# Designing a nanobody against a GYD domain-containing protein

Target, a GYD domain-containing protein from Nitrosopumilus sp.: MVKFIVSIQPTVANGNSMIRDLKAVRNLEKEFKKFNAEAIYFYEFNGNKTFDIVMDIPKGSSMPEIVDPMFKKFKARITFQSVSTMDDLKKEIAKKEKKRESRSS

Starting nanobody, numbered sequentially along its chain: QVQLVESGGGLVQAGGSLRLSCAASGFPFGIEWMAWYRQAPGKEREWVAAINSESGITRYADSVKGRFTISRDNAKNTVYLQMNSLKPEDTAVYYCNVIEKLSSNLWENYWGQGTQVTVSA

Predicted structure:
Amino acid sequence: MVKFIVSIQPTVANGNSMIRDLKAVRNLEKEFKKFNAEAIYFYEFNGNKTFDIVMDIPKGSSMPEIVDPMFKKFKARITFQSVSTMDDLKKEIAKKEKKRESRSS
Amino acid sequence: QVQLVESGGGLVQAGGSLRLSCAASGFPFGIEWMAWYRQAPGKEREWVAAINSESGITRYADSVKGRFTISRDNAKNTVYLQMNSLKPEDTAVYYCNVIEKLSSNLWENYWGQGTQVTVSA
């Protein structure tokens, strides 16, 4: 699995519609939970409603496979950023250190 | 400024053919994938076909395999969808989608405004 931060930014009109009342927000949360989002953040950027979700995506997935479920649900500008946890980063650095040591030996 | 301009939609009889075009401009970092989606009235948007800019690998939804061909002119940053053996069920607004790779770990999508395809019985 590869961890992603997915940023979903609909148009101003669609974004306002998505959060127009508590029922709309609850429905939106249900949709995000279908992606197994571990965290969901809402904010505004230049007047556009924006949702950042943290989720895992199967390793080896192509970008069309990653984006299709999102594009079915959201007419939005969507940014996908693969990220490392601190544990993953530590493992990567440890591997690089072992590689340098073996070349020095 | 990013722009996506779709063209080539229209009315065609079942069994006929159409060729859609999507011209992309204003992508400074490079396009990784170009794709077509479609949406029929009252239905969710569905993926149709995609092409990778680097490898040229194509992928198709099962419903269009063997009938539709996606291709790209890298010099013009234009993607085409050749649609053959059209069926009334292919009637939809067809949308161009571009995935730009902004860095080694960052991607962003862009949508065109859509072009109508209507297939009469």
């Amino acid at each position: 699995m590869v961890k992603f931060i997915v940023s979903i930014q609909p148009t101003v009109a669609n974004g306002n519609s998505m959060i127009r009342d508590l029922k709309a927000v609850r429905n939106l949360e249900k949709e995000f939970k279908k992606f197994n989002a571990e965290a969901i953040y809402f904010y505004e950027f230049n007047g556009n409603k924006t949702f950042d979700i943290v989720m895992d995506i199967p390793k080896g997935s192509s970008m069309p496979e990653i984006v299709d479920p999102m594009f079915k649900k959201f007419k939005a500008r969507i940014t996908f950023q693969s990220v490392s946890t601190m544990d993953d980063l530590k493992k990567e650095i440890a591997k690089k250190e072992k590689k340098r040591e073996s070349r020095s030996s | 400024q990013v722009q996506l301009v779709e063209s080539g939609g229209g009315l065609v009889q079942a069994g006929g053919s159409l060729r859609l075009s999507c011209a992309a401009s204003g992508f400074p970092f490079g396009i990784e994938w170009m794709a077509w989606y479609r949406q029929a009235p009252g239905k969710e948007r569905e993926w149709v076909a995609a092409i990778n800019s680097e490898s040229g690998i194509t992928r198709y939804a099962d419903s269009v395999k063997g009938r539709f061909t996606i291709s790209r002119d890298n010099a013009k940053n234009t993607v085409y969808l050749q649609m053959n053996s059209l069926k009334p069920e292919d009637t939809a607004v067809y949308y161009c989608n571009v995935i730009e790779k902004l860095s080694s770990n960052l991607w962003e999508n862009y949508w065109g405004q859509g072009t109508q395809v209507t297939v009469s019985a």

Every structure and effect on binding described here is computed rather than measured.

## The binder's CDR loops

Q: Is the R59H candidate's predicted binding stronger or weaker than the starting design's?

A: Weaker, so the starting design remains the running best. The binder's Arg59, in CDR2, only grazes target Ser62, yet with histidine there the nanobody cannot be placed reliably. So faint a contact does not explain the loss.

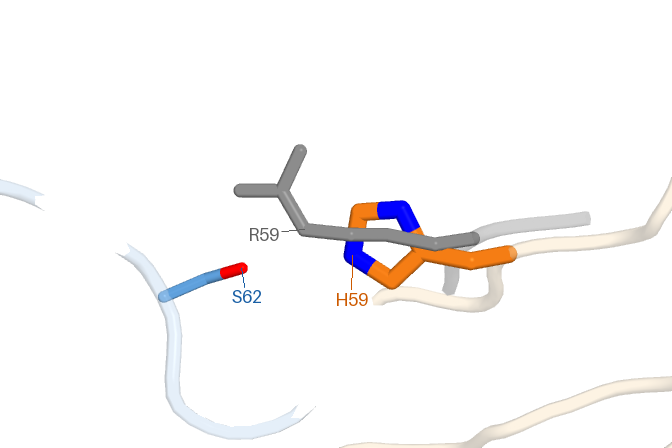
R59H beside target Ser62, with the old side chain gray, the new one orange and the target blue. In every panel, a dashed line is a polar contact in that particular model; the text goes by what most predictions agree on, which may be fewer bonds.

Q: Does W107F favour predicted binding or disfavour it?

A: It strongly disfavours it. The binder's Trp107, in CDR3, nestles against target Phe4, Met63 and Phe80 and shares a backbone hydrogen bond with Phe80. The phenylalanine version has no dependable pose, which suggests that the smaller ring cannot span this hydrophobic patch.

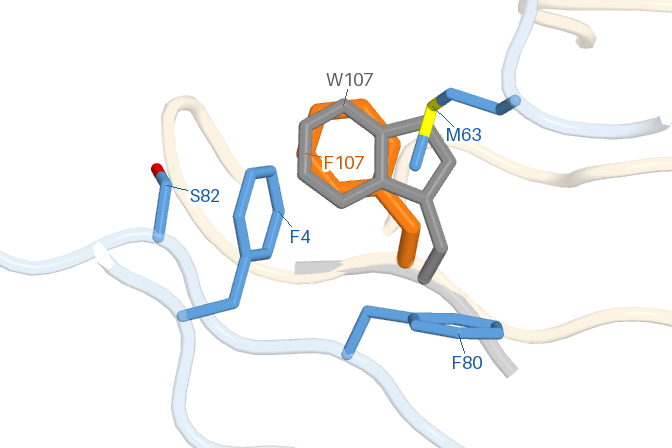
W107F with target Phe4, Met63, Phe80 and Ser82.

Q: Is modelled binding gained or reduced with E32I?

A: Greatly reduced. The binder's Glu32, in CDR1, just brushes target Met63. Isoleucine might seem a natural partner for methionine, but no convincing complex emerges, and the contacts leave the cause unclear.

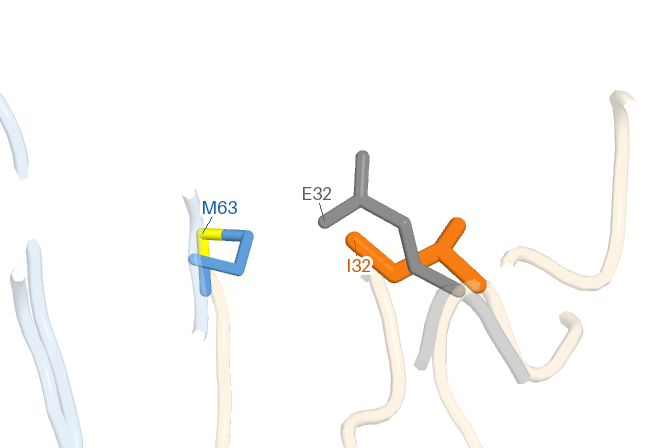
E32I near target Met63.

Q: Would a candidate with A50Y, N105R and N109L be expected to bind better or worse than the running best?

A: Far better, and it becomes the running best. In CDR2, Tyr50 rests against target Pro64, which alanine hardly reached. In CDR3, Arg105 keeps asparagine's hydrogen bonds to the backbone of target Ser82, adds others to Gln81 and Ser84, and forms a salt bridge with Glu92.

The binder's Leu109 gives up a side-chain hydrogen bond to target Ile78 but retains the backbone pairing, and its packing extends from Phe71 and Ile78 to Val67. These gains seem to outweigh the lost contact between binder Trp33 and target Met63, though no single mutation can take the credit.

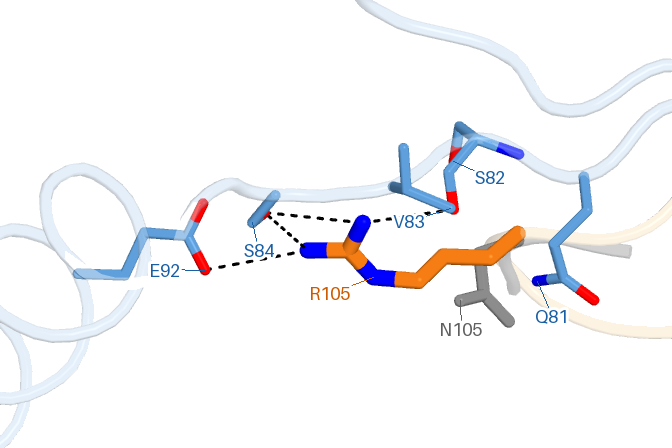
N105R with target Gln81, Ser82, Val83, Ser84 and Glu92.

## The target's strand and its surroundings

Q: With R105V, L106E and E108D together, is predicted binding stronger or weaker?

A: Much weaker. This part of CDR3 runs along a target strand: binder Arg105 bonds to Gln81 and Ser82, binder Leu106 leans on Gln81, and binder Glu108 pairs with Arg77. The candidate finds no settled position. Losing arginine's polar reach while adding negative charge may contribute, but the effects cannot be separated.

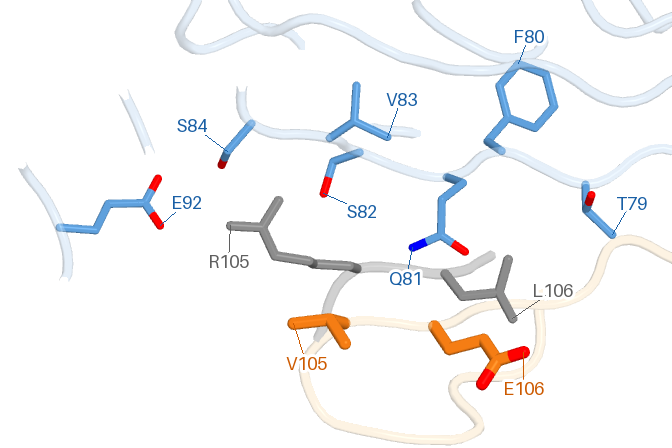
R105V and L106E laid onto the earlier design's pose, with target Thr79 through Ser84 and Glu92.

Q: Does E108F favour or disfavour binding in the prediction?

A: It disfavours it heavily. The binder's Glu108 lies across target Arg77 and Thr79, forming a salt bridge with the arginine. With phenylalanine, the placement becomes uncertain. A bulky, rigid ring probably fits this polar face of the strand poorly.

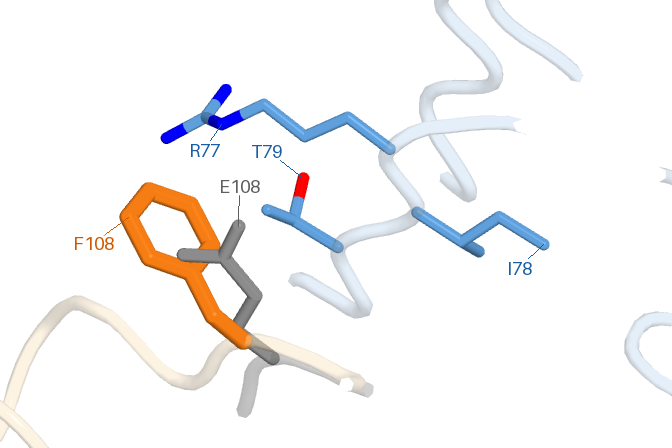
E108F laid onto the earlier design's pose, with target Arg77, Ile78 and Thr79.

Q: Is computed binding gained or reduced with E108D alone?

A: Reduced. The binder's Asp108 keeps the salt bridge to target Arg77 and hydrogen-bonds to Thr79, which binder Leu106 now also contacts. However, glutamate's packing against Arg77 and Thr79 is gone. Aspartate is one carbon shorter, so fit appears to matter even when charge is preserved.

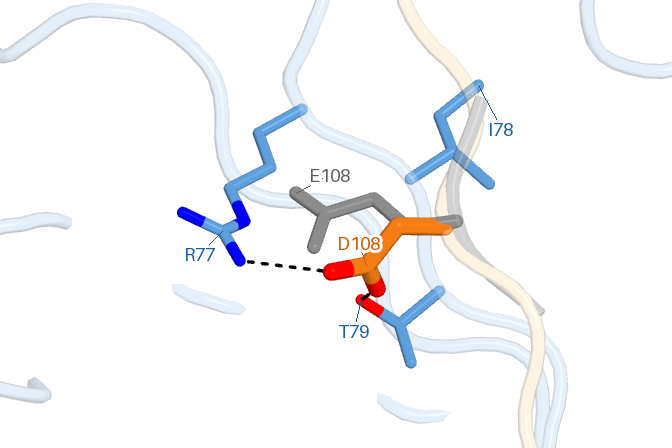
E108D with target Arg77, Ile78 and Thr79.

Q: Would the candidate with E32W and L106T be predicted to bind better or worse than the running best?

A: Far worse. The binder's Trp32 makes fuller contact with target Met63 than glutamate did, but Thr106 only skims target Thr79, Phe80 and Gln81, where leucine sat against Gln81. Binder Tyr37 also loses its hydrogen bond to target Asp68, and binder Asn97 and Ile99 lose their packing with target Phe71 and Val67, respectively. Either mutation might be shifting the wider interface.

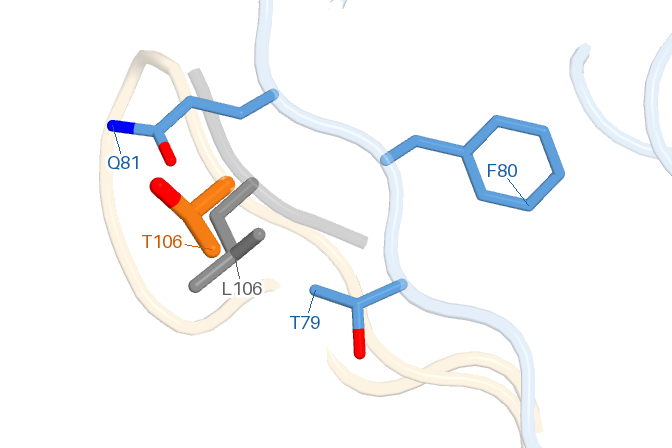
L106T with target Thr79, Phe80 and Gln81.

Q: Which word fits predicted binding after Y50R, S104G and R105H: stronger or weaker?

A: Weaker by a wide margin, with no trustworthy pose. The binder loses the tyrosine ring on target Pro64 and the arginine that reaches target Ser84 and Glu92. Its Ser104 has only a glancing contact with target Ser82, though glycine could loosen the loop. Any of these changes may be responsible.

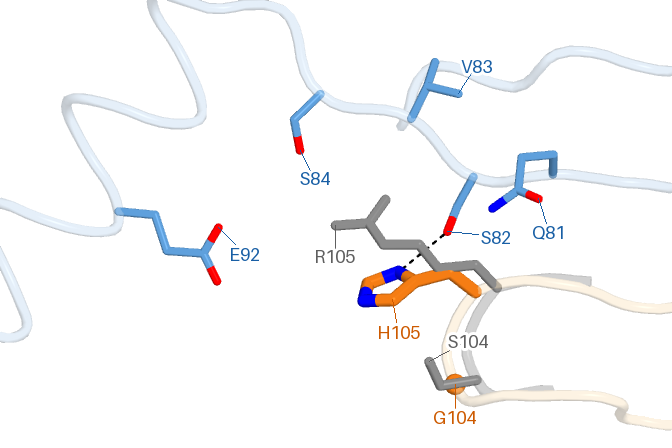
R105H and S104G with target Gln81 through Ser84 and Glu92.

Q: Do Y50R, W107F and L109E favour modelled binding or disfavour it?

A: They sharply disfavour it, and no clear binding arrangement is found. W107F was already very costly alone. In addition, the binder gives up Tyr50's contact with target Pro64 and puts a charge where Leu109 meets target Val67, Phe71 and Ile78, a greasy surface unlikely to suit glutamate.

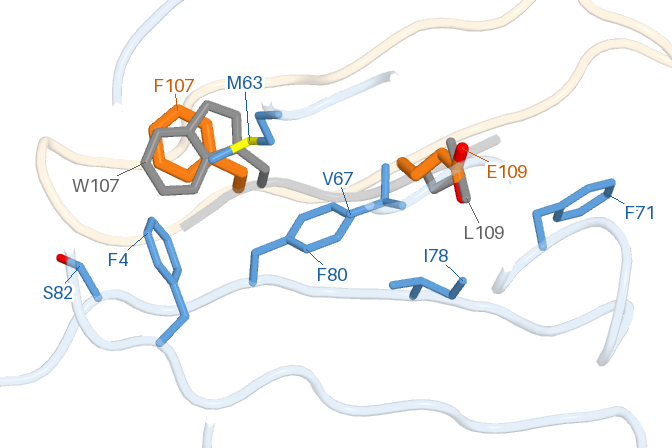
W107F and L109E with target Phe4, Met63, Val67, Phe71, Ile78 and Phe80.

Q: Is predicted binding gained or reduced with L106R?

A: Gained, and this candidate becomes the running best. The binder's Arg106 lies against target Gln81 as leucine did, and also hydrogen-bonds to it. Arginine's long stem plausibly preserves the packing while its polar tip suits the glutamine.

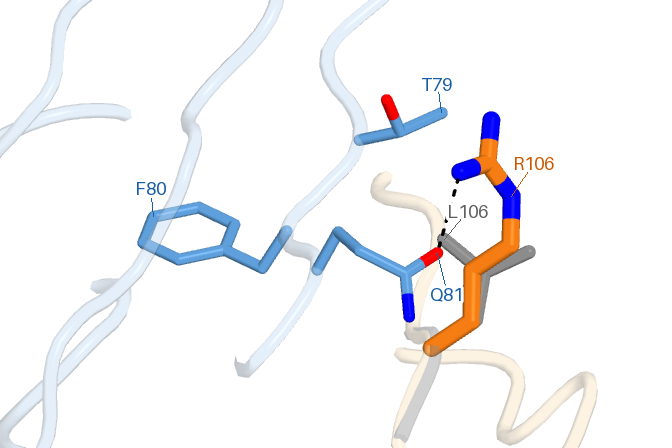
L106R with target Thr79, Phe80 and Gln81.

## Where the target's helix and strand meet the binder

Q: Would N97D with E108V be expected to bind better or worse than the running best?

A: Neither; it is about the same, so the pair is not kept. In CDR3, Asp97 contacts Phe71 on the target's helix just as asparagine did. The binder's Val108 stays against target Thr79 but loses the salt bridge to Arg77. That bridge may be dispensable, or N97D may offset its loss.

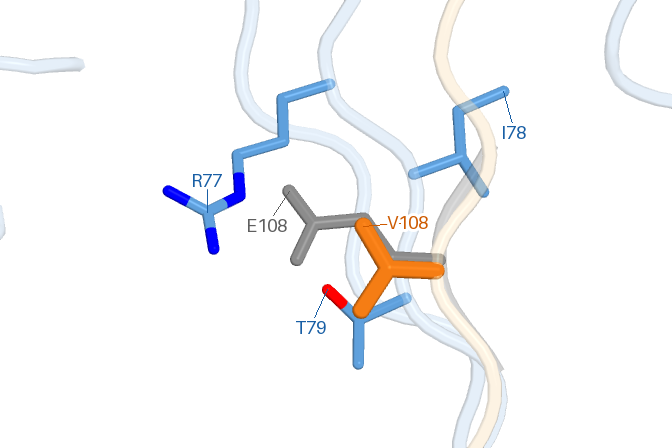
E108V with target Arg77, Ile78 and Thr79.

Q: Pick the word for computed binding with N97S and E108R: stronger or weaker?

A: Neither; it is about equal, and the running best stands. The binder's Ser97 scarcely reaches target Phe71, while Arg108 trades the Arg77 salt bridge and Thr79 packing for a hydrogen bond to target Thr79. Binder Arg45 and Arg105 also lose hydrogen bonds to the target's backbone. A negative charge at binder position 108 seems not to be essential in this setting.

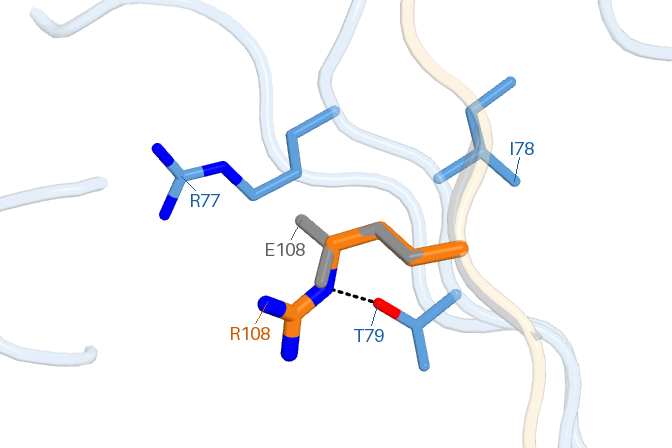
E108R with target Arg77, Ile78 and Thr79.

Q: Do R59M and N97D favour predicted binding or disfavour it?

A: They favour it, and both pass into the running best. The binder's Arg59 was only brushing target Glu65, whereas Met59 settles onto Pro64. Binder Asp97 keeps the contact with target Phe71, although Arg105 loses its side-chain hydrogen bond to target Ser82. The new nonpolar contact with proline is a plausible source of the gain, but neither mutation is tested alone.

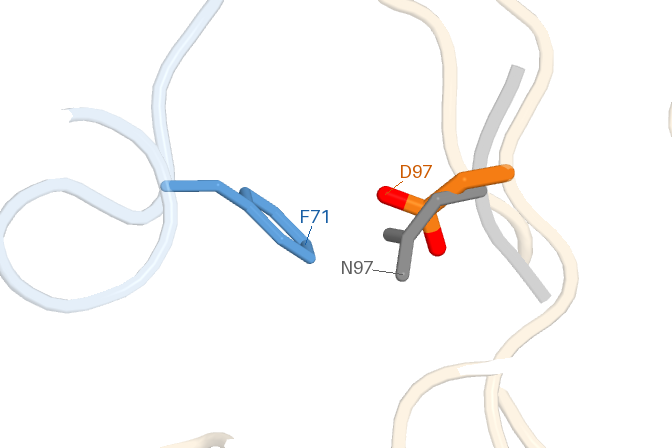
N97D beside target Phe71.

## CDR2 and CDR3 across the site

Q: Is modelled binding gained or reduced with Y50A, R105G and R106E?

A: Severely reduced, and the pose is no longer well defined. The binder sheds the ring covering target Pro64 and the arginine side chains that hydrogen-bond to target Ser84 and Gln81. Glycine may also make CDR3 too flexible, but the individual costs are unknown.

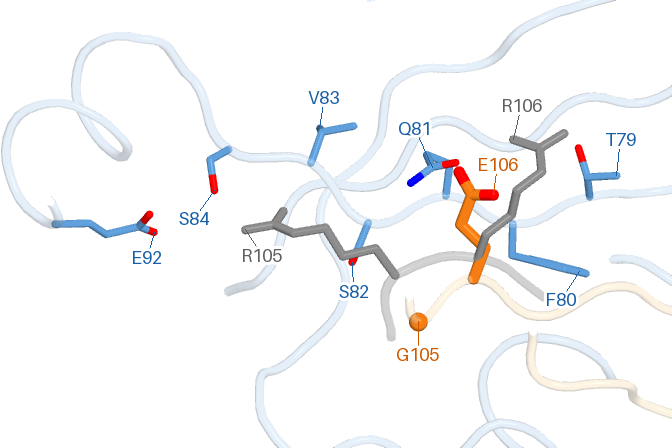
R106E and R105G laid onto the earlier design's pose, with target Thr79 through Ser84 and Glu92.

Q: Would the candidate with R105Q and W107L be predicted to bind better or worse than the running best?

A: Far worse. Both binder positions keep their backbone pairing with the strand, but Gln105 lacks the bond to target Ser84, and Leu107 contacts target Phe80 without reaching Phe4 or Met63. Binder Trp33 switches from target Pro64 to Met63, and binder Trp47 picks up Pro64. Backbone pairing apparently cannot make up for the smaller side chains.

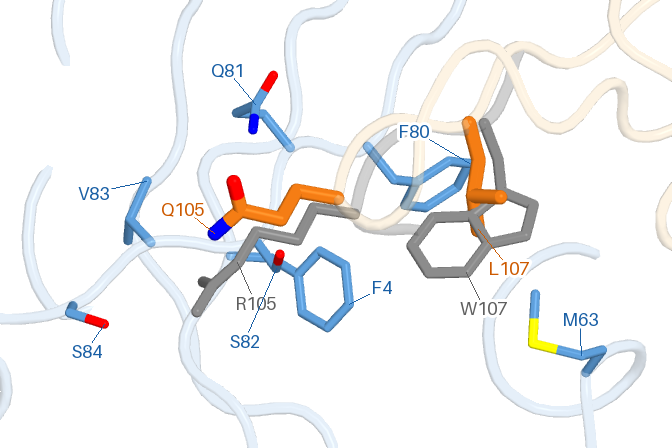
R105Q and W107L with target Phe4, Met63 and Phe80 through Ser84.

Q: Is the S53T candidate's expected binding stronger or weaker?

A: Neither; it is about equal, and Ser53 stays. Neither serine nor threonine at this CDR2 position makes lasting contact with the target, so the extra methyl group probably has little to act on.

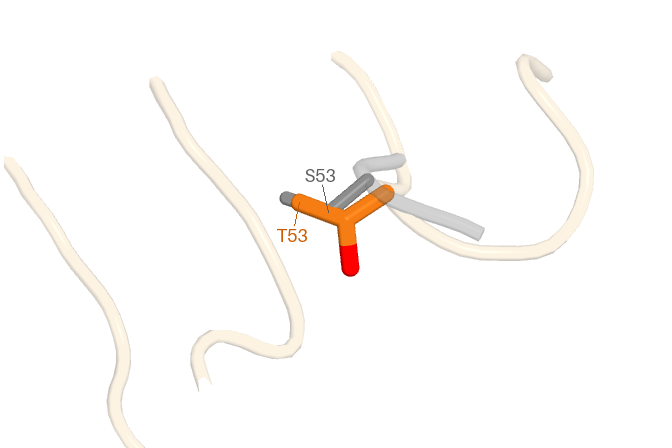
S53T, with no target residue close enough to be drawn.

Q: Do I99Q and R106K favour computed binding or disfavour it?

A: They disfavour it greatly. In CDR3, Ile99 sits against target Met63 and Val67, whereas polar Gln99 only grazes Met63. The binder's Lys106 keeps arginine's packing against target Thr79 and Gln81 but lacks the hydrogen bond. Framework Arg45 also loses its contacts with target Phe71 and Lys75. Both mutations could share in the loss.

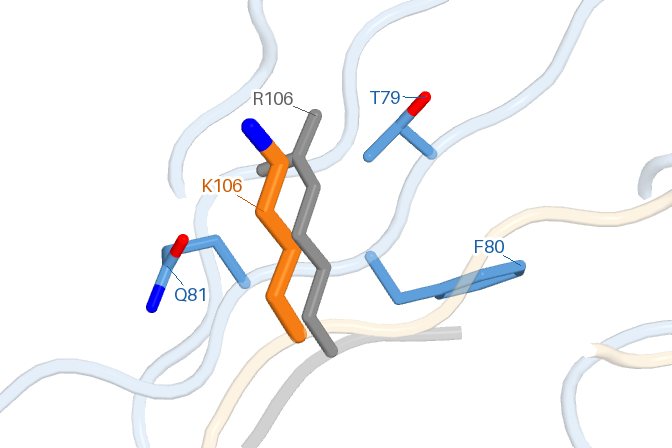
R106K with target Thr79, Phe80 and Gln81.

## The whole interface

The best design overall carries A50Y, R59M, N97D, N105R, L106R and N109L. It is predicted to bind far better than the starting nanobody, and its interface is modelled with confidence.

Final sequence: QVQLVESGGGLVQAGGSLRLSCAASGFPFGIEWMAWYRQAPGKEREWVAYINSESGITMYADSVKGRFTISRDNAKNTVYLQMNSLKPEDTAVYYCDVIEKLSSRRWELYWGQGTQVTVSA

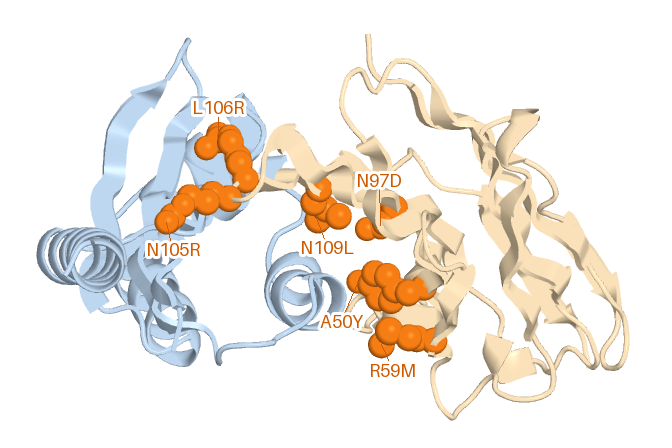
The final complex, with the target pale blue, the binder pale orange and side chains that differ from the start as orange spheres.

The predictions favour a CDR3 whose backbone pairs with target Ile78, Phe80 and Ser82 while its side chains cover the adjoining hydrophobic surface. The clearest preference is for tryptophan at binder position 107, spanning target Phe4, Met63 and Phe80. Binder Ile99 and Leu109 extend that cover to target Val67 and Phe71, and binder Tyr50 and Met59 meet target Pro64, though support for these choices comes from combined mutations. Binder Asp97 and framework Tyr37, Arg45 and Trp111 gather around target Phe71.

Along the strand's polar residues, the predictions favour long side chains that can hydrogen-bond: binder Arg106 for target Gln81 and, with less direct evidence, binder Arg105 for target Ser84. Glutamate at binder position 108 suits target Arg77 and Thr79, although valine and arginine are tolerated alongside changes at position 97.

The predictions argue against shrinking the binder's Trp107, placing phenylalanine or aspartate at 108, using histidine at 59, or making Glu32 hydrophobic. They also disfavour the combinations that shorten Arg105, make position 106 acidic, or introduce glutamine at 99 or glutamate at 109.